How a nanobody sits on a DUF317 domain, one mutant at a time

The target is a DUF317 domain-containing protein from Streptomyces, and the binder is a nanobody, a single antibody domain that makes most of its contacts through three loops. Everything below, structures and outcomes alike, comes from computer prediction; nothing has been measured in a lab.

Target sequence: MLDLLDALGWAIVDTPEANVHATSPDGCVYVGWLPEDPSAWQRNIVWHVRVQPANGDAWVQEFGLHTPSEAVAGFLAALVTNSSR

Starting binder sequence: QVQLQESGGGLVQAGGSLRLSCAASGNTSNILIEGWYRQAPGKEREFVAGIIIRFPEIYADSVKGRFTISRDNAKNTVYLQMNSLKPEDTAVYYCAVIVRGGRGRRGEFDYWGQGTQVTVSS

This is the structural model for those sequences.
Amino acid sequence: MLDLLDALGWAIVDTPEANVHATSPDGCVYVGWLPEDPSAWQRNIVWHVRVQPANGDAWVQEFGLHTPSEAVAGFLAALVTNSSR
Amino acid sequence: QVQLQESGGGLVQAGGSLRLSCAASGNTSNILIEGWYRQAPGKEREFVAGIIIRFPEIYADSVKGRFTISRDNAKNTVYLQMNSLKPEDTAVYYCAVIVRGGRGRRGEFDYWGQGTQVTVSS
Repeated sequence: MLDLLDALGWAIVDTPEANVHATSPDGCVYVGWLPEDPSAWQRNIVWHVRVQPANGDAWVQEFGLHTPSEAVAGFLAALVTNSSR
Repeated sequence: QVQLQESGGGLVQAGGSLRLSCAASGNTSNILIEGWYRQAPGKEREFVAGIIIRFPEIYADSVKGRFTISRDNAKNTVYLQMNSLKPEDTAVYYCAVIVRGGRGRRGEFDYWGQGTQVTVSS
């Protein structure tokens, strides 16, 4: 999934703890894969997605470790498709 | 094209502080991520801290609580405030950026500074 974001031109940073931080080319969508982040760990979250719409308030969607990776990929694919158009 | 120039490195005793600066010039409006990396002798370059547009700052665990990254948009400059320095923080510190439409692969930054030496003595 992160390889897809890379292919789509997202800017991606990996940390030594294997956390991954990505932002869309327009800077309006952030995706974090946070398996080793202590704050995320305390909240049982491994995915953090933040979206800044062109008109409106930013919103957040988070997923835990038990969420199937395919479901997260589907969510992100829908975001990329709709936000780019 | 973006040019990056680091400054503020030097020699400091353990427990001390330094502030690194990274001045950016050129097409700076295209920057999506600004980061600091460091490389100690005989080790691989490692991520230290970063600023992602529209999102809070990120830090490697080894520096959380001691280092603070910040940005002055008016000066196109990113700072790394390093407090409670330890000998293991000794390294060459590089600033780097990812830009819109950059050709780098995942984990590769598009533009890098020359680096500034930080040495922490015991």

Binder residues are numbered straight along the chain, not by an antibody scheme.

In the starting model, the binder's first loop lays Leu32 and Ile33 over a greasy patch of the target built from Ala11, Val13, Thr23 and Pro25. The second loop runs along the neighboring strands, with Ile52 and Phe55 on the target's Tyr30 and Ile58 on its His21. The third loop brings arginines: Arg100 hydrogen-bonds to the backbone of Pro25, and Arg106 forms a salt bridge with Asp14. Framework residues Phe47, Ala60 and Asp61 fill in around the target's Val13 to Glu17.

Each mutant below is built on the baseline, the best design so far, and replaces it only if it is predicted to bind better.

Q: Arg54 and Pro56 both sit in the second loop. Arg54's side chain hydrogen-bonds to the backbone of the target's Gly27, and its own backbone bonds to Arg50; Pro56 has no steady contact. True or false: Arg54Asn + Pro56Lys would cost the binder some of its binding to the target.

A: False; it is predicted to gain binding, and this mutant becomes the baseline. Asn54 makes no steady contact, while Lys56 now lies against the target's Tyr30. Lysine's long chain probably offers that ring more surface than proline did, though the two mutations were not separated.

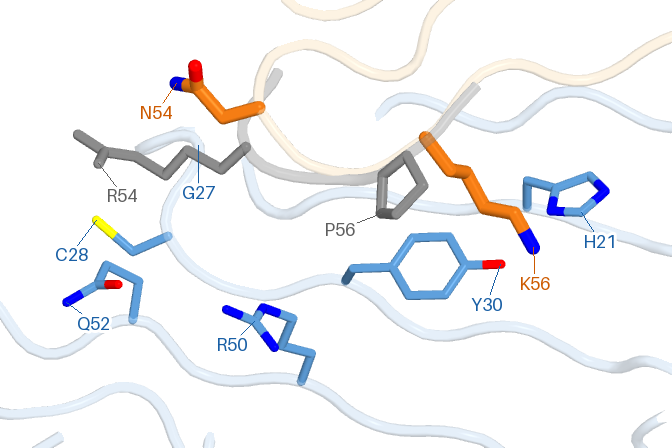
Arg54Asn + Pro56Lys near the target's Gly27, Tyr30 and Arg50, with the old side chains in gray, the new ones in orange and the target's residues in blue. Each close-up shows one of several predicted models, with close polar atoms joined by dashes; only those that persist from model to model count as bonds in the text.

Q: In the baseline, first-loop Ile33 touches the target's Ala11, Val13 and Thr23, and second-loop Phe55 covers the stretch from Gly27 to Tyr30 plus Arg50. After Ile33Val + Phe55Gln, how well does this binder bind?

A: Probably less well than before, so the baseline stays. Val33 keeps only Val13. Gln55 hydrogen-bonds to Gly27's backbone and to Arg50 and still touches Tyr30, but binder residues Ala60 and Phe109 lose their contacts with Pro16 and Val13. The likely reason is that less greasy surface is buried.

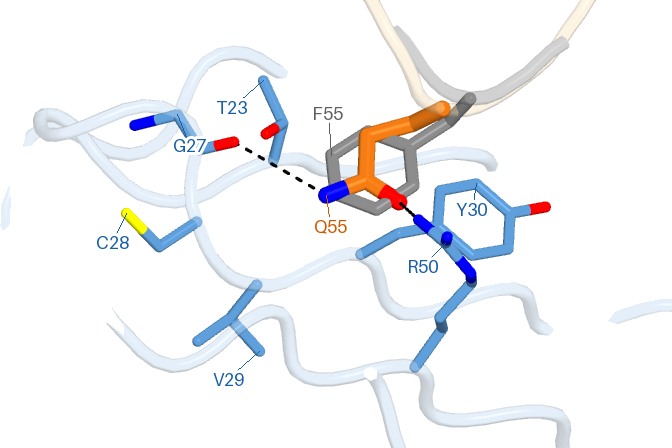
Phe55Gln beside the target's Gly27, Tyr30 and Arg50.

Q: Phe55 covers Gly27 to Tyr30 and Arg50 on the target, and Arg105, in the third loop, forms a salt bridge with the target's Asp6. Would Phe55Leu + Arg105Phe help or hurt the interaction with the target?

A: Hurt, and badly, according to the prediction; the baseline stays. The model gives no trustworthy placement for either new side chain, so there are no contacts to compare. One mutation removes an aromatic ring and the other a positive charge facing an acid, and either loss could matter.

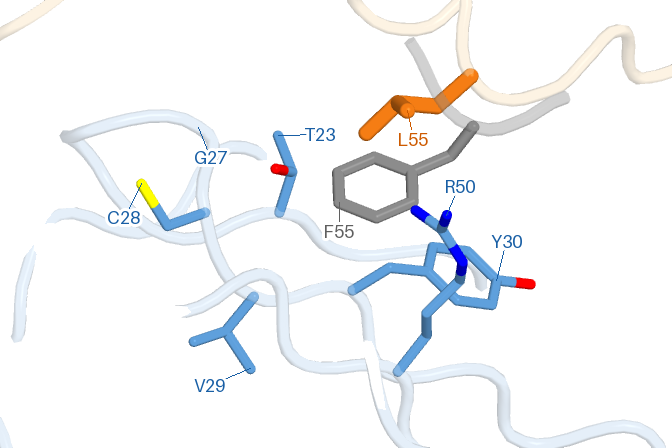
Phe55Leu beside the target's Gly27, Tyr30 and Arg50.

Q: Second-loop Ile58 nestles against the target's Val13 and His21, while third-loop Arg103 has no steady contact. Would ordering Ile58Tyr + Arg103Leu give me a better binder than I have now?

A: No, a much worse binder is expected, and the baseline stays. The mutant's interface can't be modelled reliably. Tyrosine is much bulkier than isoleucine and may not fit the space at 58, but Arg103Leu came along with it and can't be ruled out.

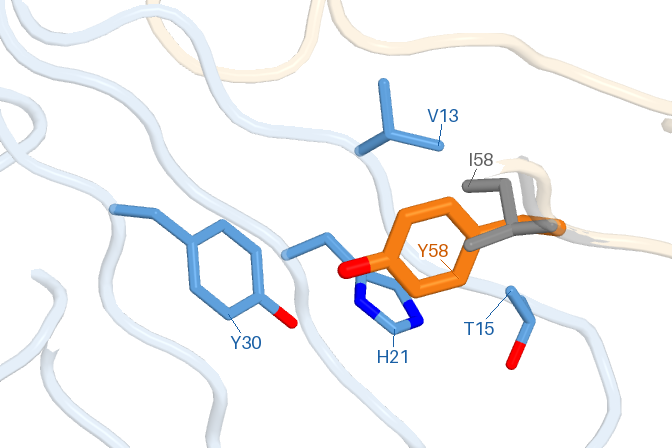
Ile58Tyr, laid onto the earlier design's pose, near the target's Val13 and His21.

Q: Leu32, in the first loop, rests on the target's Ala11 and Pro25, and Phe55 still covers Gly27 to Tyr30 and Arg50. Does Leu32Thr + Phe55Ser reduce binding to the target?

A: Yes, it is predicted to reduce it sharply, and the baseline stays. Neither new residue gets a dependable position. Both mutations swap a large greasy side chain for a small polar one, which probably leaves two parts of the interface poorly filled.

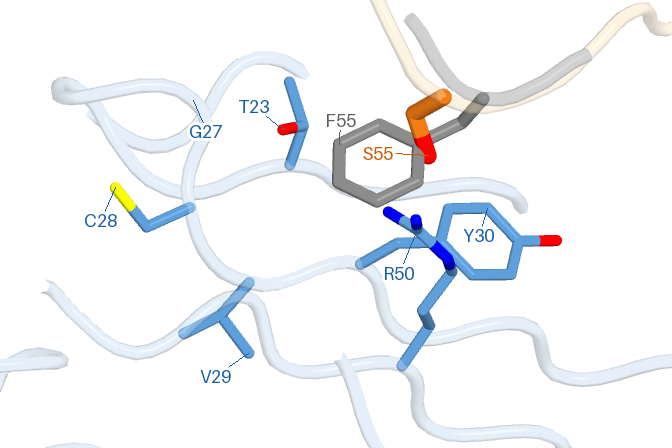
Phe55Ser beside the target's Gly27, Tyr30 and Arg50.

Q: Ile33 touches Ala11, Val13 and Thr23 on the target, and third-loop Arg100 hydrogen-bonds through its side chain to the backbone of Pro25 and Asp26. True or false: Ile33Leu + Arg100Trp would cost the binder some of its binding to the target.

A: True, a large loss is predicted, and the baseline stays. The predicted complex is too uncertain to read contacts from. Leucine is a mild change from isoleucine, so the likelier culprit is tryptophan, which lacks arginine's charge and much of its hydrogen-bonding ability.

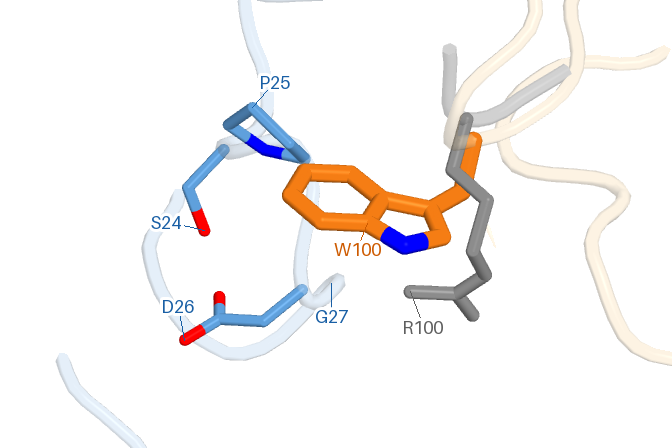
Arg100Trp, laid onto the earlier design's pose, near the target's Pro25 and Asp26.

Q: Ile33 sits on Ala11, Val13 and Thr23 of the target, and Ile58 on Val13 and His21. After Ile33Glu + Ile58Ser, how well does this binder bind?

A: Probably far less well than before; the baseline stays. The model can't place the new side chains with any certainty. Glutamate would bring a charge to a mostly greasy patch, and serine is small and polar, so both mutations likely work against the same hydrophobic contact.

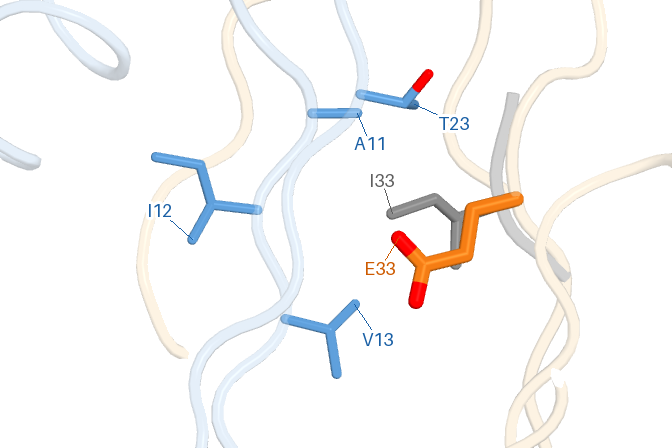
Ile33Glu, laid onto the earlier design's pose, near the target's Ala11, Val13 and Thr23.

Q: Leu32 rests on the target's Ala11 and Pro25, and Arg105 pairs with its Asp6. Would Leu32Ile + Arg105Lys help or hurt the interaction with the target?

A: Hurt, with a large predicted loss, so the baseline stays. Ile32 now leans on Thr23 instead of Ala11 and Pro25, and Lys105 only grazes Asp6. Both mutations keep the general chemistry, so the shapes of leucine and arginine may matter here, but the contacts alone don't explain so big a drop.

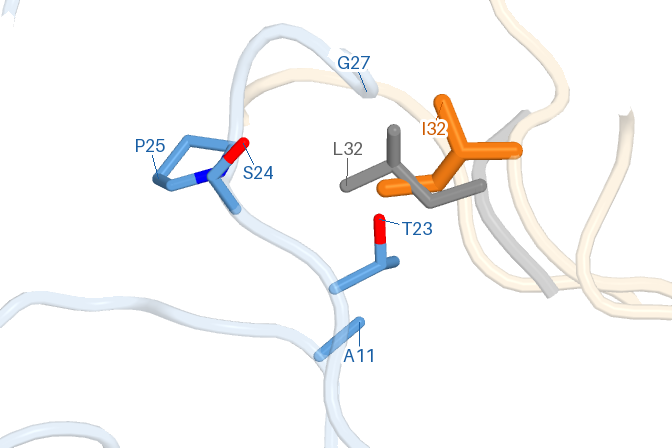
Leu32Ile near the target's Ala11, Thr23 and Pro25.

Q: Phe55 covers Gly27 to Tyr30 and Arg50 on the target, and third-loop Gly104 only brushes Asp6 and Trp10. Would ordering Phe55Tyr + Gly104Arg give me a better binder than I have now?

A: Yes, a better binder is predicted, and this mutant becomes the new baseline. Tyr55 packs against Tyr30, His48 and Arg50 and hydrogen-bonds to His48. Arg104's side chain bonds to Trp10's backbone, and the binder's Arg106 adds a salt bridge with Asp3, although Ile52 lets go of His21. Tyrosine keeps the ring and adds a polar group, which may help, but the credit can't be divided between the mutations.

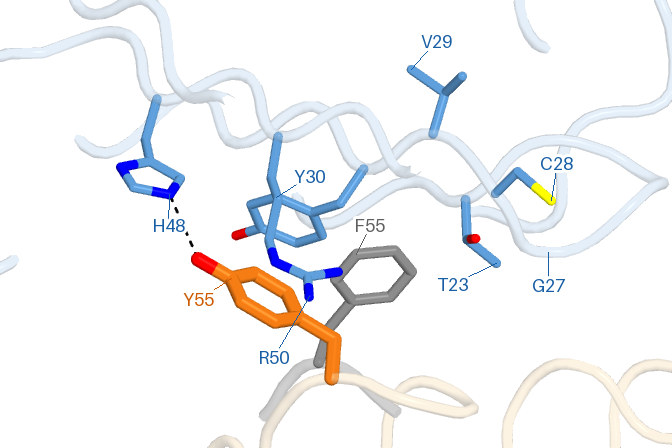
Phe55Tyr near the target's Tyr30, His48 and Arg50.

Q: In the new baseline, Tyr55 packs on the target's Tyr30, His48 and Arg50 and hydrogen-bonds to His48, while Arg100's side chain bonds to Pro25's backbone. Does Tyr55His + Arg100Val reduce binding to the target?

A: Yes, it is predicted to reduce it, and the baseline stays. His55 finds hydrogen bonds to Gly27's backbone and to Arg50 and touches Val29 and Tyr30, but misses His48. Val100 hardly meets Pro25, and Arg104 loses Trp10. Valine's side chain can't hydrogen-bond, which probably accounts for part of the loss.

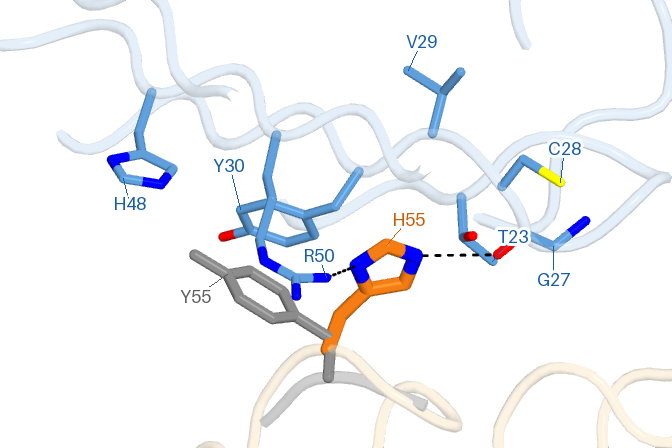
Tyr55His near the target's Gly27, Tyr30, His48 and Arg50.

Q: Leu32 rests on the target's Ala11 and Pro25, and Tyr55 holds Tyr30, His48 and Arg50. True or false: Leu32Asn + Tyr55Phe would cost the binder some of its binding to the target.

A: True, some binding is predicted to be lost, and the baseline stays. Asn32 touches Thr23 and hydrogen-bonds to Pro25's backbone, but gives up Ala11. Phe55 slides back over Gly27 to Tyr30 and Arg50, without His48. A polar residue at 32 probably suits the greasy patch less well, and phenylalanine can't make tyrosine's hydrogen bond.

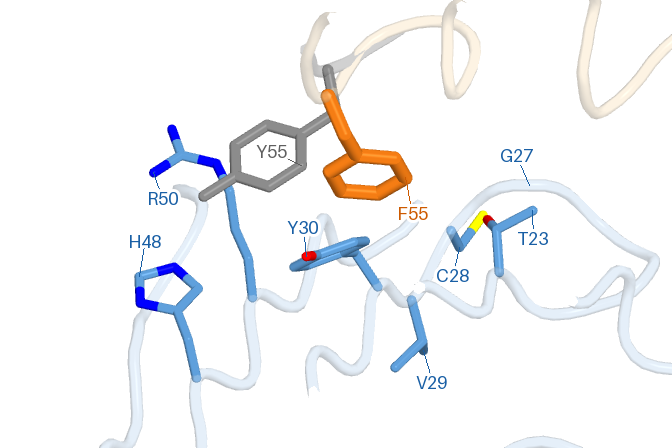
Tyr55Phe, from the mutant with Leu32Asn, near the target's Tyr30, His48 and Arg50.

Q: Tyr55 holds Tyr30, His48 and Arg50 on the target, and third-loop Gly107 just skims Asp14. After Tyr55Phe + Gly107Val, how well does this binder bind?

A: Probably much less well than before, and the baseline stays. Phe55 again loses His48, and Arg104 loses Trp10. Val107 does gain contact with Asp14, and Ile52 and Lys56 gain His21, so the contacts don't explain the size of the drop. Glycine is unusually flexible, and valine may force the loop into a poorer shape.

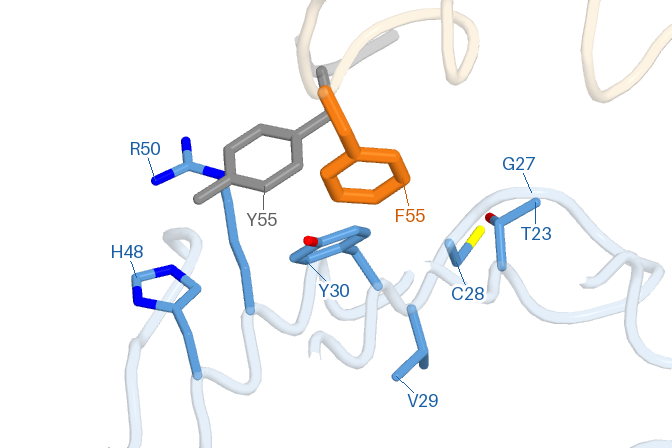
Tyr55Phe, from the mutant with Gly107Val, near the target's Tyr30, His48 and Arg50.

Q: Second-loop Ile52 packs on the target's Thr23 and Tyr30. Third-loop Arg106 forms salt bridges with Asp3 and Asp14 and lies along Asp6 and Ile12. Would Ile52His + Arg106His help or hurt the interaction with the target?

A: Hurt, by a wide margin in the prediction; the baseline stays. No believable arrangement of the new histidines emerges. Histidine is shorter than arginine and mostly uncharged at neutral pH, so it is likely a weak partner for those acids, though Ile52His may share the blame.

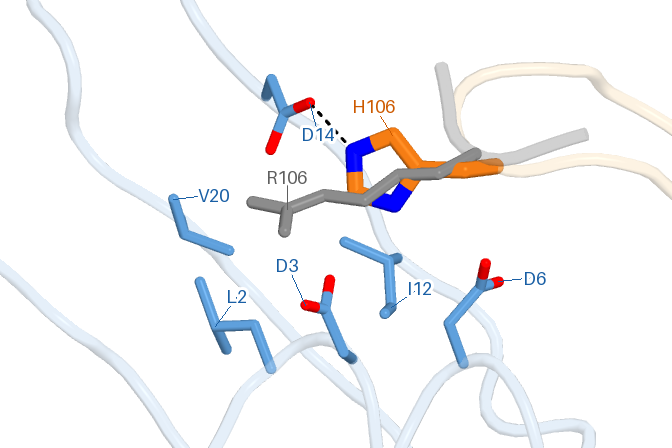
Arg106His near the target's Asp3, Asp6, Ile12 and Asp14.

Q: Tyr55 holds Tyr30, His48 and Arg50, and neighboring Lys56 also lies on the target's Tyr30. Would ordering Tyr55Phe + Lys56Leu give me a better binder than I have now?

A: No, a worse binder is predicted, and the baseline stays. Phe55 keeps Tyr30 and Arg50 but not His48. Leu56 still touches Tyr30, while the binder's Ile58 loses Val13. The missing hydrogen bond to His48 is a plausible cause, with the effect of leucine left open.

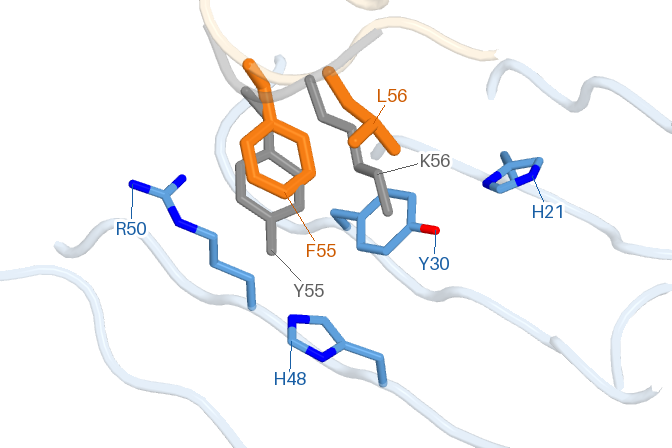
Tyr55Phe + Lys56Leu near the target's Tyr30, His48 and Arg50.

Q: Leu32 rests on Ala11 and Pro25 of the target, and Tyr55 on Tyr30, His48 and Arg50. Does Leu32Glu + Tyr55Arg reduce binding to the target?

A: Yes, a steep reduction is predicted, and the baseline stays. Where the new side chains would go is unclear. Glutamate puts a charge where a greasy residue sat, and an arginine at 55 would probably be repelled by the target's Arg50.

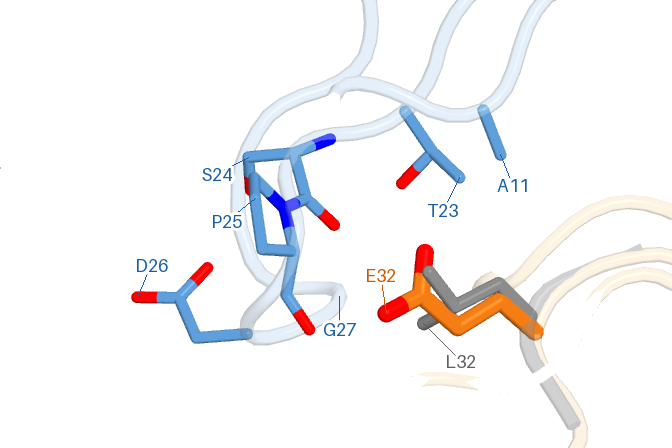
Leu32Glu, laid onto the earlier design's pose, near the target's Ala11, Thr23 and Pro25.

Q: Ile33 touches the target's Ala11, Val13 and Thr23, and second-loop Ile53 lightly meets Thr23 and Gly27. True or false: Ile33Pro + Ile53Val would cost the binder some of its binding to the target.

A: True, and the predicted loss is large; the baseline stays. The model offers no firm interface to inspect. Proline restricts the backbone and may disturb the first loop, whereas Ile53Val is a small change at a light contact.

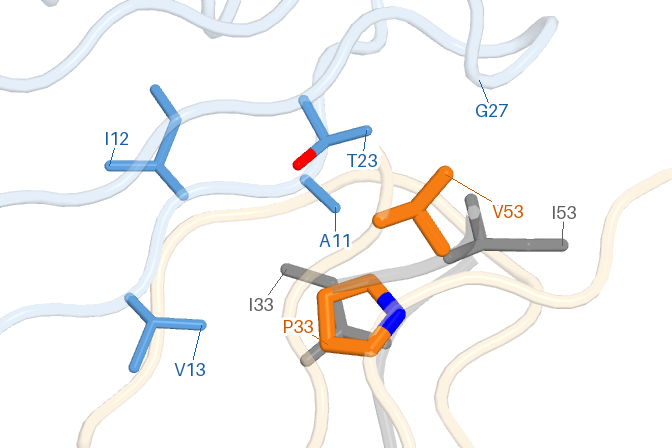
Ile33Pro + Ile53Val near the target's Ala11, Val13, Thr23 and Gly27.

Q: Ile33 touches Ala11, Val13 and Thr23, and Arg106 holds the target's Asp3 and Asp14 through salt bridges. After Ile33Val + Arg106Glu, how well does this binder bind?

A: Probably far less well than before, so the baseline stays. The new contacts can't be read with confidence. Glutamate reverses the charge at 106 and would likely be repelled by the acids that arginine was holding, which looks more serious than trimming isoleucine to valine.

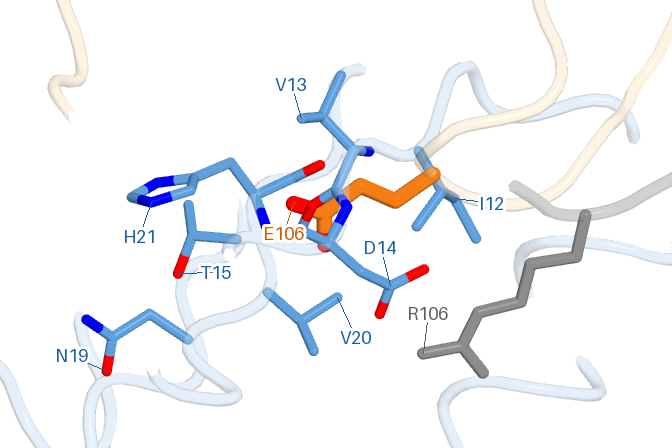
Arg106Glu, laid onto the earlier design's pose, near the target's Ile12, Val13 and Asp14.

Q: Ile33 covers Ala11, Val13 and Thr23 of the target, and Ile58 covers Val13 and His21. Would Ile33Gly + Ile58Glu help or hurt the interaction with the target?

A: Hurt, and heavily, by prediction; the baseline stays. Neither position can be placed reliably. Glycine has no side chain to fill the patch, and glutamate brings a charge to it, so the greasy contact around Val13 is probably lost from both sides.

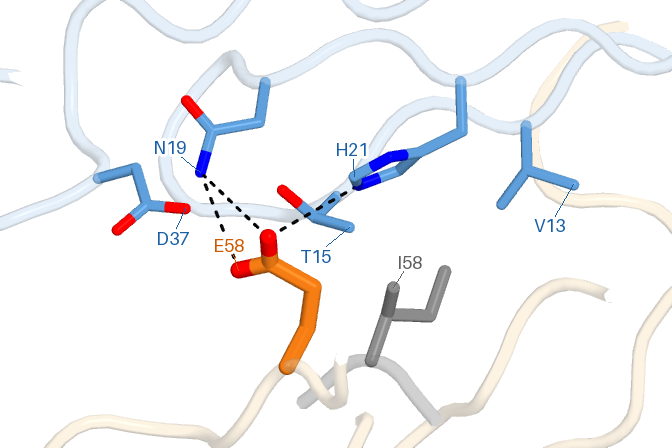
Ile58Glu near the target's Val13 and His21.

Q: The same two isoleucines, Ile33 on Ala11, Val13 and Thr23 and Ile58 on Val13 and His21, can also be changed gently. Would ordering Ile33Leu + Ile58Val give me a better binder than I have now?

A: No, a worse binder is predicted, and the baseline stays. Leu33 keeps Ala11 and Val13 but drops Thr23; Val58 keeps His21 but drops Val13. Both remain greasy, so the loss probably reflects a slightly poorer fit.

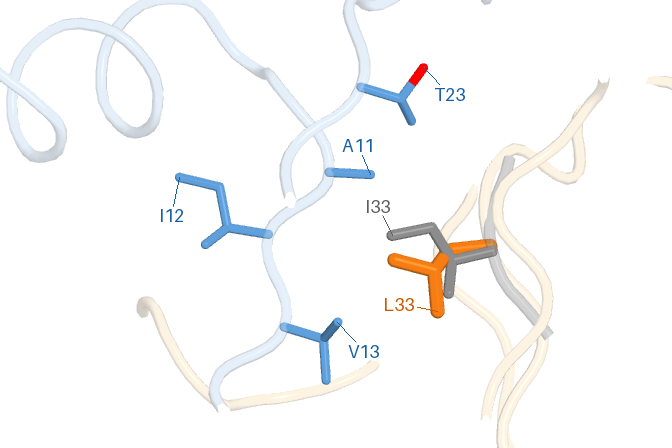
Ile33Leu near the target's Ala11, Val13 and Thr23.

The best design is therefore the baseline carrying Arg54Asn, Pro56Lys, Phe55Tyr and Gly104Arg. It is predicted to bind far better than the starting design, with moderate confidence in its modelled interface.

Final binder sequence: QVQLQESGGGLVQAGGSLRLSCAASGNTSNILIEGWYRQAPGKEREFVAGIIINYKEIYADSVKGRFTISRDNAKNTVYLQMNSLKPEDTAVYYCAVIVRGGRRRRGEFDYWGQGTQVTVSS

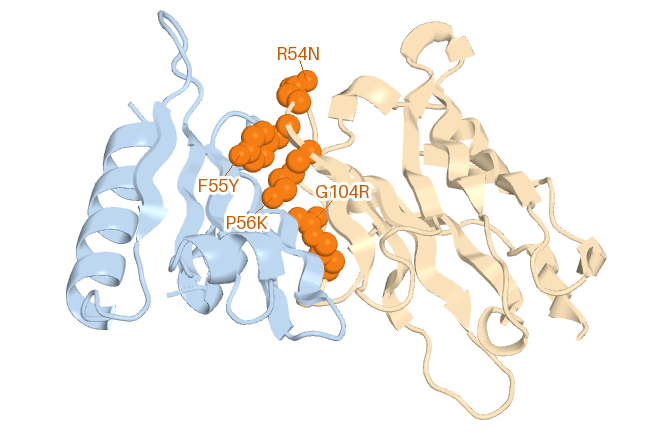
The whole final complex, with the target in pale blue, the binder in pale orange and the side chains that differ from the start as orange spheres.

What does this target want from a binder? The predictions favor a greasy core with well-placed polar and charged contacts around it. Mutations were always made in pairs, so lessons about single positions stay tentative.

Positions 33 and 58 carry the core, over the target's Ala11, Val13, His21 and Thr23. Isoleucine is favored at both. Valine or leucine at 33 and valine at 58 appear only in weaker mutants, and charged, small polar or very bulky replacements appear in mutants with large predicted losses. Leucine is favored at 32, against Ala11 and Pro25; isoleucine, threonine, asparagine and glutamate there all came with losses.

Position 55 wants an aromatic ring that can also hydrogen-bond, to suit Tyr30 and His48. Tyrosine is the best seen, and phenylalanine never matched it, though always with a second mutation present. Next door, lysine at 56 suits Tyr30.

In the third loop, the predictions favor arginine at 106, facing Asp3 and Asp14, and at 100 and 104, reaching the backbone of Pro25 and Trp10. Avoid a negative charge at 106, and be wary of replacing Gly107. Phe47, Ala60, Asp61, Ile98 and Phe109 also touch the target but were never varied, so keeping them is the cautious choice, not a tested one.